Mutations in a minibinder against bacterial general stress protein 14

The target was bacterial general stress protein 14, with the sequence: MANILIVSAHPRLEVDSVANKTIVEELSKLLPNAEVDRLDELYPDYVIDVSGEQAKLRNADVIVLQYPLWWYGWPALLQKWVEDVFVRGFSHGSTGNALRGKKLVVSVTTGAPEAYYGADSVDINALLTPVTATCSLTGMEYVGALCLYGVSYANRSDEALLADMVSRSRDHAGRVAELVAHL

The starting design was a 91-residue minibinder: SALGANSGVPASVPVTPEQLEAVRRQLEETTRQVDALRERLGDDAPIEAHHMLKLLQKMRVAFREHGKNARVLYELRSALAFIEQWLEEQQ

Modelled complex:
Amino acid sequence: MANILIVSAHPRLEVDSVANKTIVEELSKLLPNAEVDRLDELYPDYVIDVSGEQAKLRNADVIVLQYPLWWYGWPALLQKWVEDVFVRGFSHGSTGNALRGKKLVVSVTTGAPEAYYGADSVDINALLTPVTATCSLTGMEYVGALCLYGVSYANRSDEALLADMVSRSRDHAGRVAELVAHL
Amino acid sequence: SALGANSGVPASVPVTPEQLEAVRRQLEETTRQVDALRERLGDDAPIEAHHMLKLLQKMRVAFREHGKNARVLYELRSALAFIEQWLEEQQ
Repeated sequence: MANILIVSAHPRLEVDSVANKTIVEELSKLLPNAEVDRLDELYPDYVIDVSGEQAKLRNADVIVLQYPLWWYGWPALLQKWVEDVFVRGFSHGSTGNALRGKKLVVSVTTGAPEAYYGADSVDINALLTPVTATCSLTGMEYVGALCLYGVSYANRSDEALLADMVSRSRDHAGRVAELVAHL
Repeated sequence: SALGANSGVPASVPVTPEQLEAVRRQLEETTRQVDALRERLGDDAPIEAHHMLKLLQKMRVAFREHGKNARVLYELRSALAFIEQWLEEQQ
């Protein structure tokens, strides 16, 4: 049985997120043995417990990164976590083999609809290159990314749009759980 | 695609003519507002204005071809809300 770590990196999950909060909650139900690492709850001041996070990563066989796509990348909280935790001697370097062979899954949400990206903007896969480069350096297997599009904060202004966003977020969590369960 | 007609749509409730007309008007007004922003700012217009107009064009096609499909209409309303939020941020 694979040890699953779900890293939730929305910086204000409980107050400002519908999609990411719904996804994390649903993943917790679908994967009841997974460890849920709520970075915003643990590190509201961006002071990371490096040894604690490294222990979680050492225990994990599968790592799920759950985050909103902000400024075409991951949020500052996730970037800080990577910068502080993924140090030489742990994640990389001649003695840094702790992440080698672990599987990484990206679960990302976007405010913009899918059509915004596909024909006339930035290729979503190109935006994930920093993730795949990180996997290459650390020896993690990049499994892939599942994207939930069009779940912007603006959807909260209409009860029907909000309900639809919640439903789509649960369906997305189902797809992530299914992917992870077969690893 | 999110703008496609083939999704898990809760189609038990018919789309009313009032709902269709509201979305049609919103598409027209939002297009006008993005165009006005681009004209007002000229060379200083953010590149996203171009992307929003292309998105709005795709949305108008989807509305014409599939607007009576409830899932498509919800996706259009969600996309309009996204663009309107972006417009407010440009104020």

All structures and effects on binding were computed predictions, not measurements.

The L55M/K58M mutant had lower predicted affinity than the starting design and was dropped. In the binder's second helix, L55 had rested against target P113 and A115, while K58 had donated a hydrogen bond to the backbone of A115. The mutant could not be placed reliably on the target. Methionine cannot supply lysine's hydrogen bond, which may have contributed, but the effects of the two mutations were not separated.

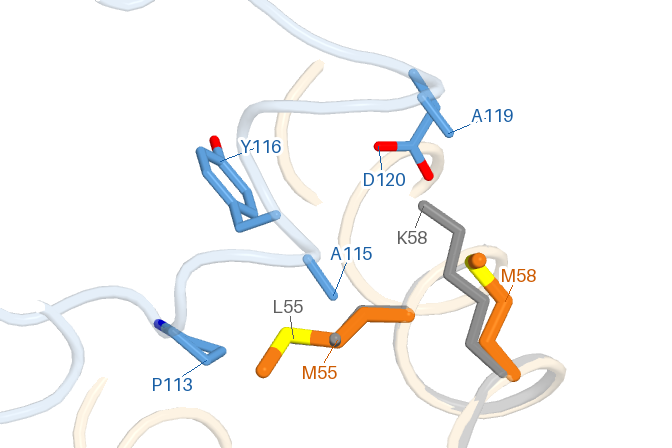
L55M/K58M laid onto the earlier pose near target P113, A115 and Y116, with old side chains in gray, new ones in orange and target residues in blue. These views use one predicted model apiece and draw its polar contacts as dashes; the text follows the consensus of the predictions, so the two can differ.

H51N/F82W increased predicted affinity and became the best design so far. In the third helix, F82 had covered target loop residues G111, A112 and P113, and the larger tryptophan also reached Y116. In the second helix, N51 kept the histidine's contact with target Y116 but not with S121. The binder also shifted, taking its R71 away from both a salt bridge with target D164 and the like charge of target R168. The gain could not be assigned to either mutation alone.

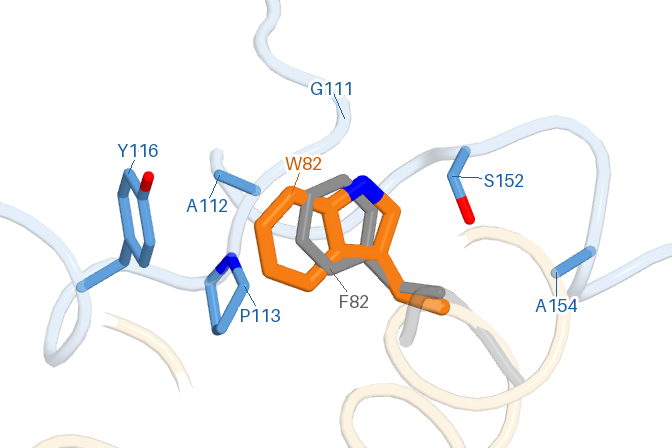
F82W beside target G111, A112, P113 and Y116.

With L55M/A79F, predicted affinity decreased sharply, and neither mutation was kept. Binder L55 had lain against target P113, A115 and Y116, and A79 in the third helix had also touched P113. No dependable binding arrangement emerged for the mutant. A flexible methionine or a bulky phenylalanine may have disturbed the close fit around this proline.

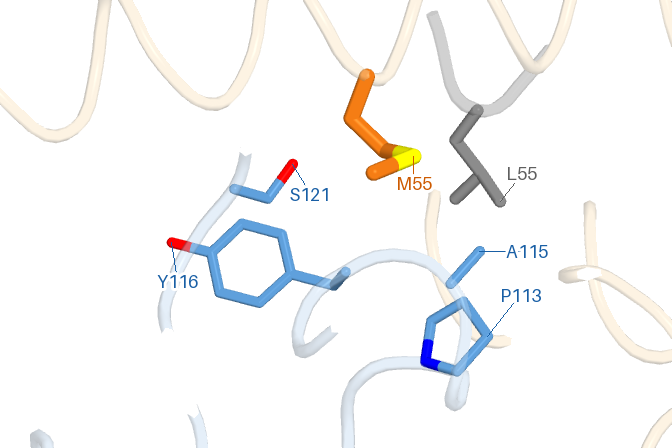
L55M with target P113, A115, Y116 and S121.

The single mutation L3W raised predicted affinity and was carried forward. L3, in the binder's N-terminal loop, had only grazed target A115, whereas tryptophan settled against it. The broad indole ring probably covered a small nonpolar surface that leucine could scarcely reach.

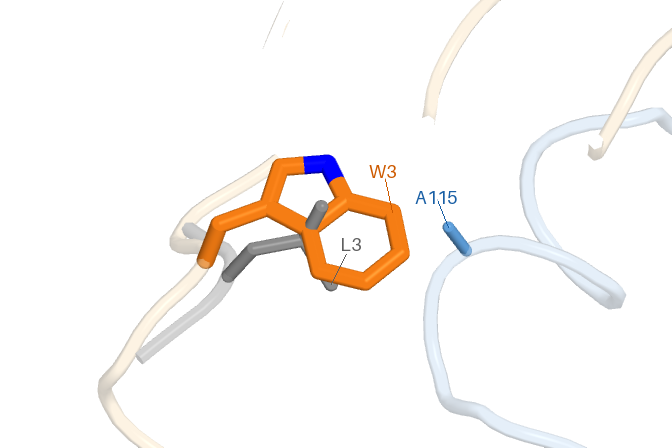
L3W next to target A115.

R77E/A81Y, both in the third helix, lowered predicted affinity relative to the best design so far and was discarded. Binder R77 had formed a salt bridge with target D158. Glutamate preserved a contact with target L161 but put a negative charge beside the aspartate. Tyrosine at binder position 81 kept the contact with target A154 and added L161, while binder Q85 lost its hydrogen bond to the A154 backbone. Charge repulsion was a plausible cause, although the tyrosine's bulk could also have mattered.

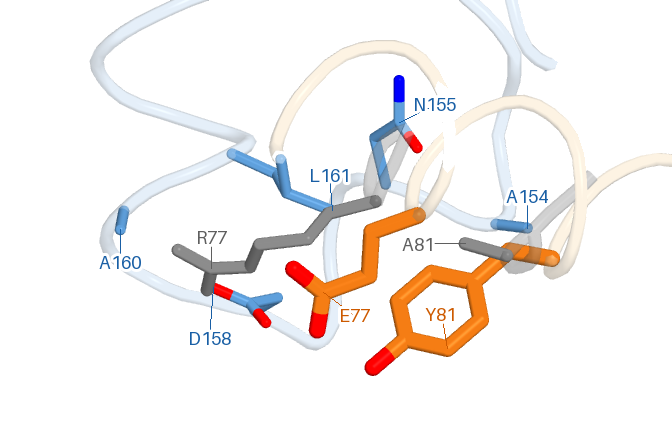
R77E/A81Y among target A154, N155, D158 and L161.

The N6S mutant showed a decrease in predicted affinity, so asparagine was retained. From the N-terminal loop, N6 had hydrogen-bonded to target E114, touched Y149 and bonded through its backbone to R168. The shorter serine made no lasting contact, and neighboring binder residues S7, G8 and V9 lost their hydrogen bonds to target D164, which paired with binder R71 instead. Asparagine therefore seemed to help hold this loop against the target.

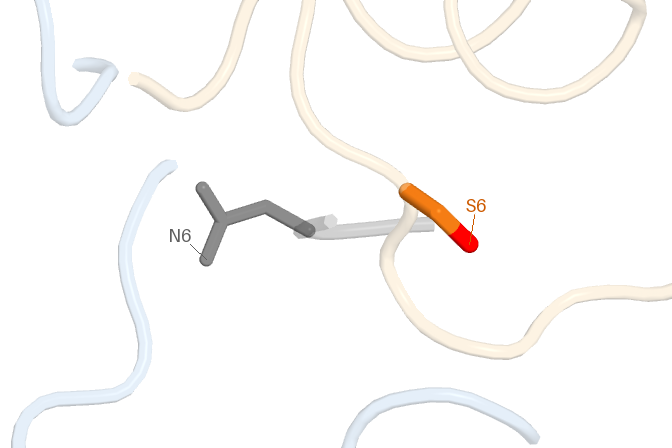
N6S, with the old binder laid onto the new pose and no target residue near enough to draw.

The reversion W82F left predicted affinity essentially unchanged, and W82 stayed. Phenylalanine still covered target G111, A112 and P113 but gave up Y116 and S152. Those additional tryptophan contacts apparently added little, which also cautioned against crediting the earlier H51N/F82W gain to tryptophan alone.

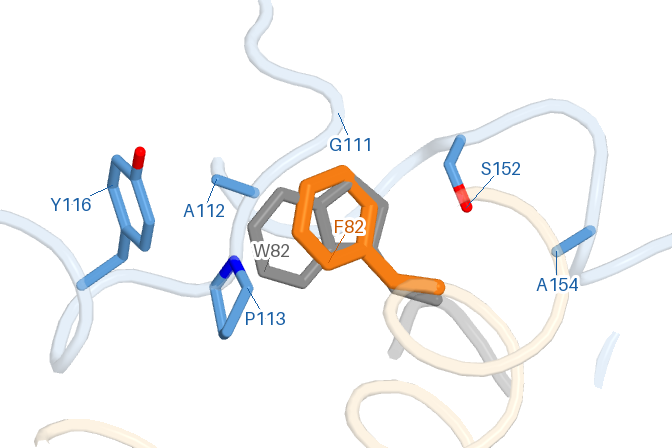
W82F with target G111, A112, P113, Y116 and S152.

K54F, in the second helix, caused a large decrease in predicted affinity and was rejected. K54 had no persistent partner in the best design so far, whereas phenylalanine lay against target D120. Elsewhere, binder W3 reached target P113 and binder E48 bonded to target Y72, but binder residues 7 to 9 released target D164. A nonpolar ring is a poor partner for a carboxylate, so replacing a positive charge near D120 may have outweighed the added contacts.

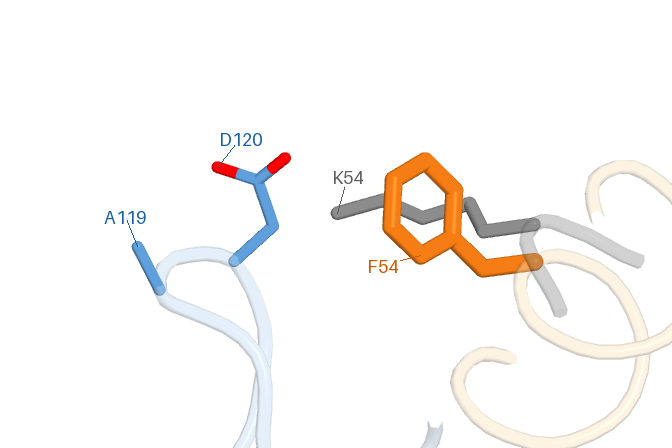
K54F beside target A119 and D120.

For S7R/L55M, predicted affinity fell steeply, and the mutant was set aside. Binder S7 had hydrogen-bonded to target D164, and binder L55 had fitted against target P113, A115 and Y116. The mutant's placement was too uncertain to define new contacts. L55M had now appeared in three unfavorable pairs, suggesting that branched leucine suited this patch better than methionine, though the mutation had not been tested alone.

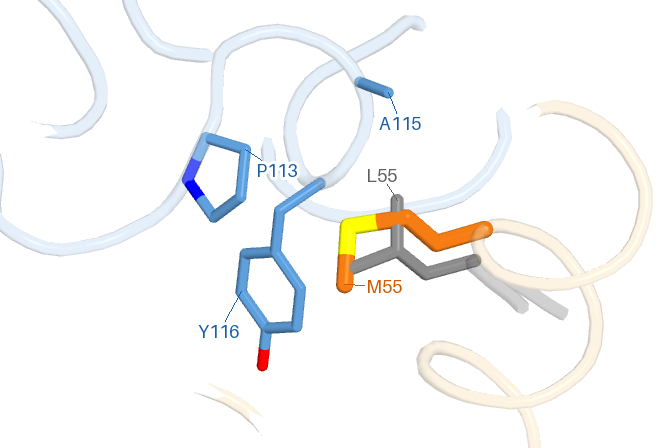
L55M beside target P113, A115 and Y116.

Q26R/Y74I gave an increase in predicted affinity and became the best design so far. In the third helix, Y74 had contacted target A160 and D164, while isoleucine contacted L161 and D164, plausibly making a better aliphatic match with the leucine. Position 26, in the first helix, had no regular target partner before or after. Binder W3 gained target P113, and binder R71 returned to target D164 and R168 as binder residues 7 to 9 lost their bonds to D164. Its location made Y74I the likelier contributor, but it was not isolated.

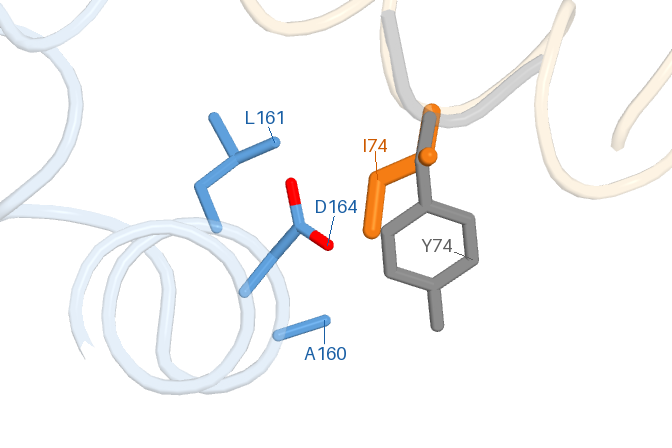
Y74I with target A160, L161 and D164.

K58F/W82S greatly decreased predicted affinity and was not kept. Binder K58 had touched target A115 and bonded to its backbone, and binder W82 had spanned target G111, A112, P113, Y116 and S152. The prediction gave no trustworthy position for the mutant. Loss of the lysine's hydrogen bond, the large aromatic surface at position 82, or both could have been responsible.

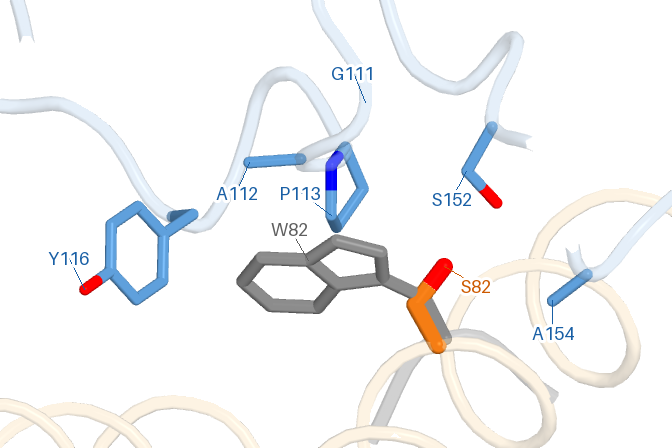
W82S laid onto the earlier pose, near target G111, A112, P113, Y116 and S152.

After K54R/A79I, predicted affinity was about the same, and the pair was not adopted. K54 by now hydrogen-bonded to the backbone of target D120, and arginine did likewise. Isoleucine at binder position 79 touched target P113 as alanine had. Other contacts were traded: binder S7 and G8 replaced R71 at target D164, binder N51 bonded to target Y116, and binder W3 left target P113. Both mutations preserved their local interactions, which may explain why they were tolerated.

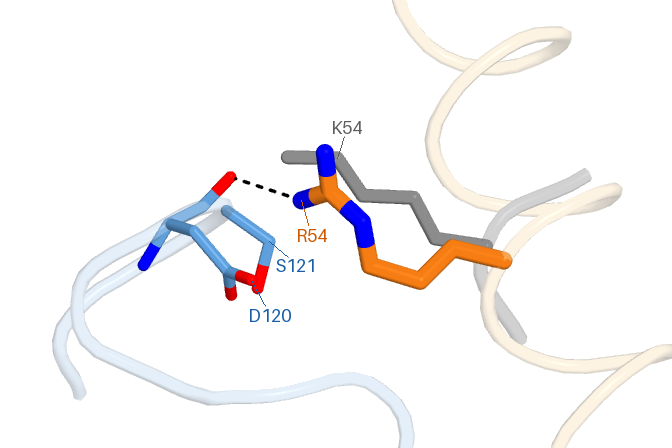
K54R next to target D120 and S121.

The L55Y/R77H mutant was far lower in predicted affinity than the best design so far and was dropped. It could not be positioned with any certainty. Tyrosine may have been too large for the leucine's place against target P113, A115 and Y116. Histidine, shorter than arginine and mostly neutral, was also unlikely to maintain the salt bridge with target D158.

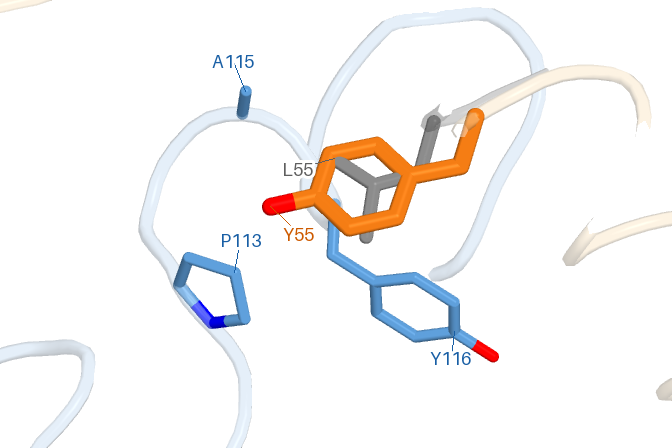
L55Y with target P113, A115 and Y116.

V13P made no appreciable difference to predicted affinity, and valine was retained. Neither side chain at this binder loop position engaged the target consistently, so proline's restriction of the backbone apparently mattered little to the interface.

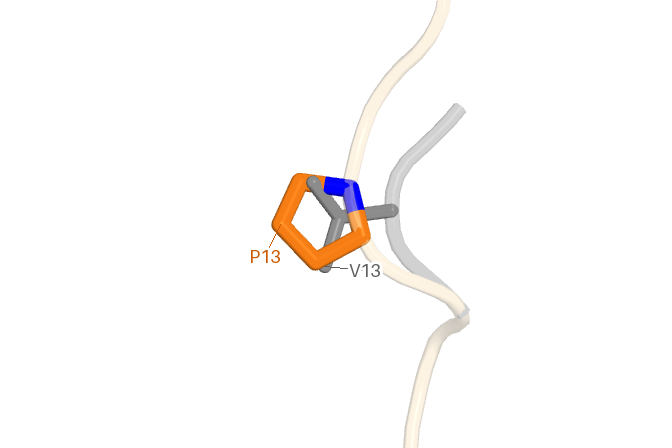
V13P, with no target residue close enough to be shown.

L55F/R71H brought a marked drop in predicted affinity and was rejected. Phenylalanine touched the same target residues as leucine, P113, A115 and Y116, but binder W3 lost its contact with P113. In the third helix, H71 had neither the arginine's salt bridge with target D164 nor its proximity to target R168. Because that bridge had also disappeared in the favorable H51N/F82W mutant, a poorly fitting ring at position 55 was a reasonable, though unproven, explanation.

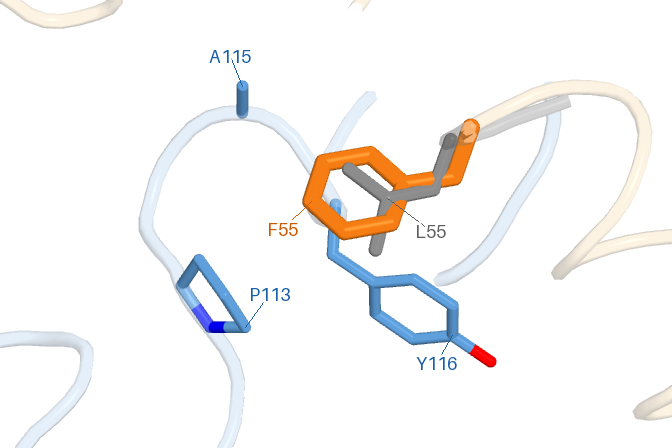
L55F against target P113, A115 and Y116.

With S12D/I74P, predicted affinity decreased substantially, and the best design so far stood. Binder loop position 12 made no stable target contact as either residue. I74 had sat against target L161 and D164, which proline only brushed, and binder R71 moved away from target D164 and R168. Proline has little reach and lacks the amide hydrogen used in helical bonding, so it may have both reduced contact and distorted the third helix.

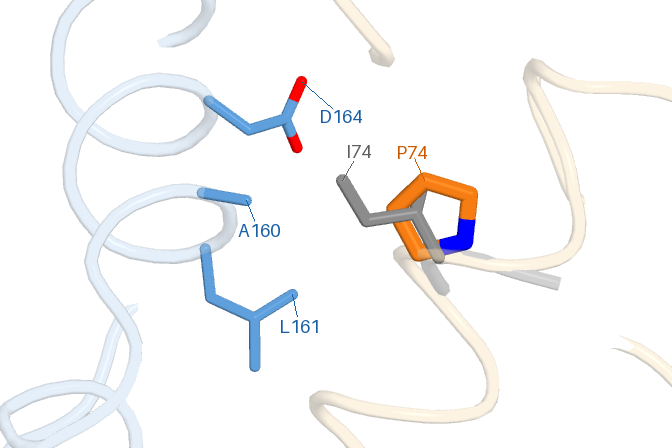
I74P near target A160, L161 and D164.

S12D/E75S increased predicted affinity, and both mutations were kept. Neither loop position 12 nor third-helix position 75 held a sustained target contact before or after, so direct contacts did not explain the gain. Elsewhere, binder S7 and G8 regained hydrogen bonds to target D164, while binder R71 left target D164 and R168. The presence of S12D here suggested that proline had been the main liability in S12D/I74P.

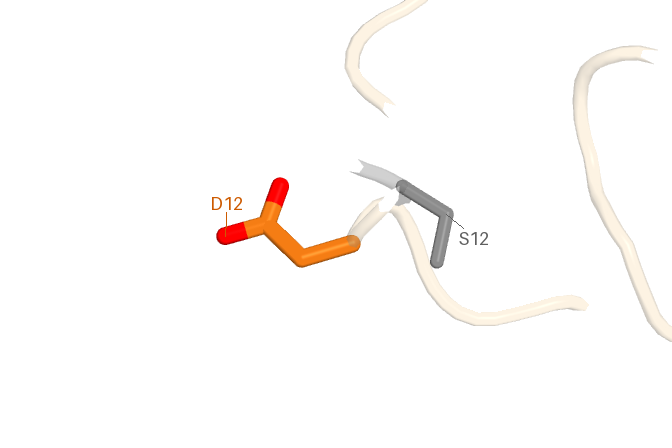
S12D, with no target residue within drawing distance.

The best design overall combined L3W/S12D/Q26R/H51N/Y74I/E75S/F82W. Its predicted affinity was much higher than that of the starting design, and its interface was modelled with confidence. Its sequence was: SAWGANSGVPADVPVTPEQLEAVRRRLEETTRQVDALRERLGDDAPIEAHNMLKLLQKMRVAFREHGKNARVLISLRSALAWIEQWLEEQQ

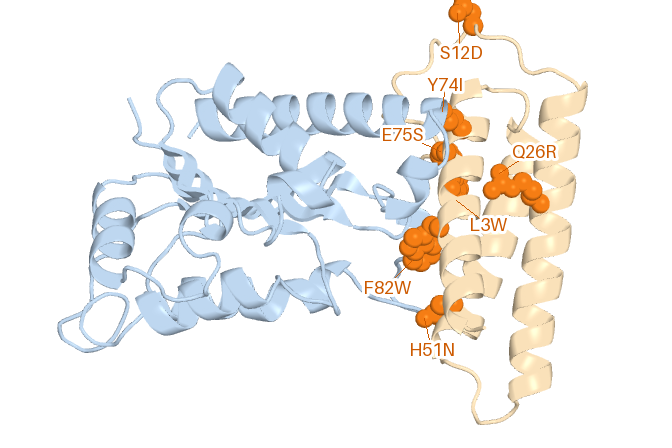
The whole final complex, with the target in pale blue, the binder in pale orange and side chains that differ from the start as orange spheres.

Taken together, the predictions favored close nonpolar coverage of the target segment from G111 to Y116. The binder supplied this with tryptophan at position 3, leucine at 55, an aromatic ring at 82 (tryptophan or phenylalanine) and alanine at 79, where isoleucine was also tolerated. Binder N51 and M52 adjoined target Y116. Around this patch, the favored designs had positively charged side chains at binder positions 54, 58 and 77, facing target D120, the A115 backbone and D158, respectively. Along the third helix, I74 met target A160, L161 and D164, S78 hydrogen-bonded to target G150 and N155, and A81 and Q85 met target A154. In the binder's N-terminal loop, asparagine was preferred to serine at position 6, while target D164 could be served either by S7 and G8 or by R71.

The predictions argued most directly against the binder mutations K54F and N6S, each tested alone. On the weaker evidence of paired mutations, they also disfavored methionine or aromatic residues at 55, loss of the lysine at 58 or the arginine at 77, serine at 82 and proline at 74.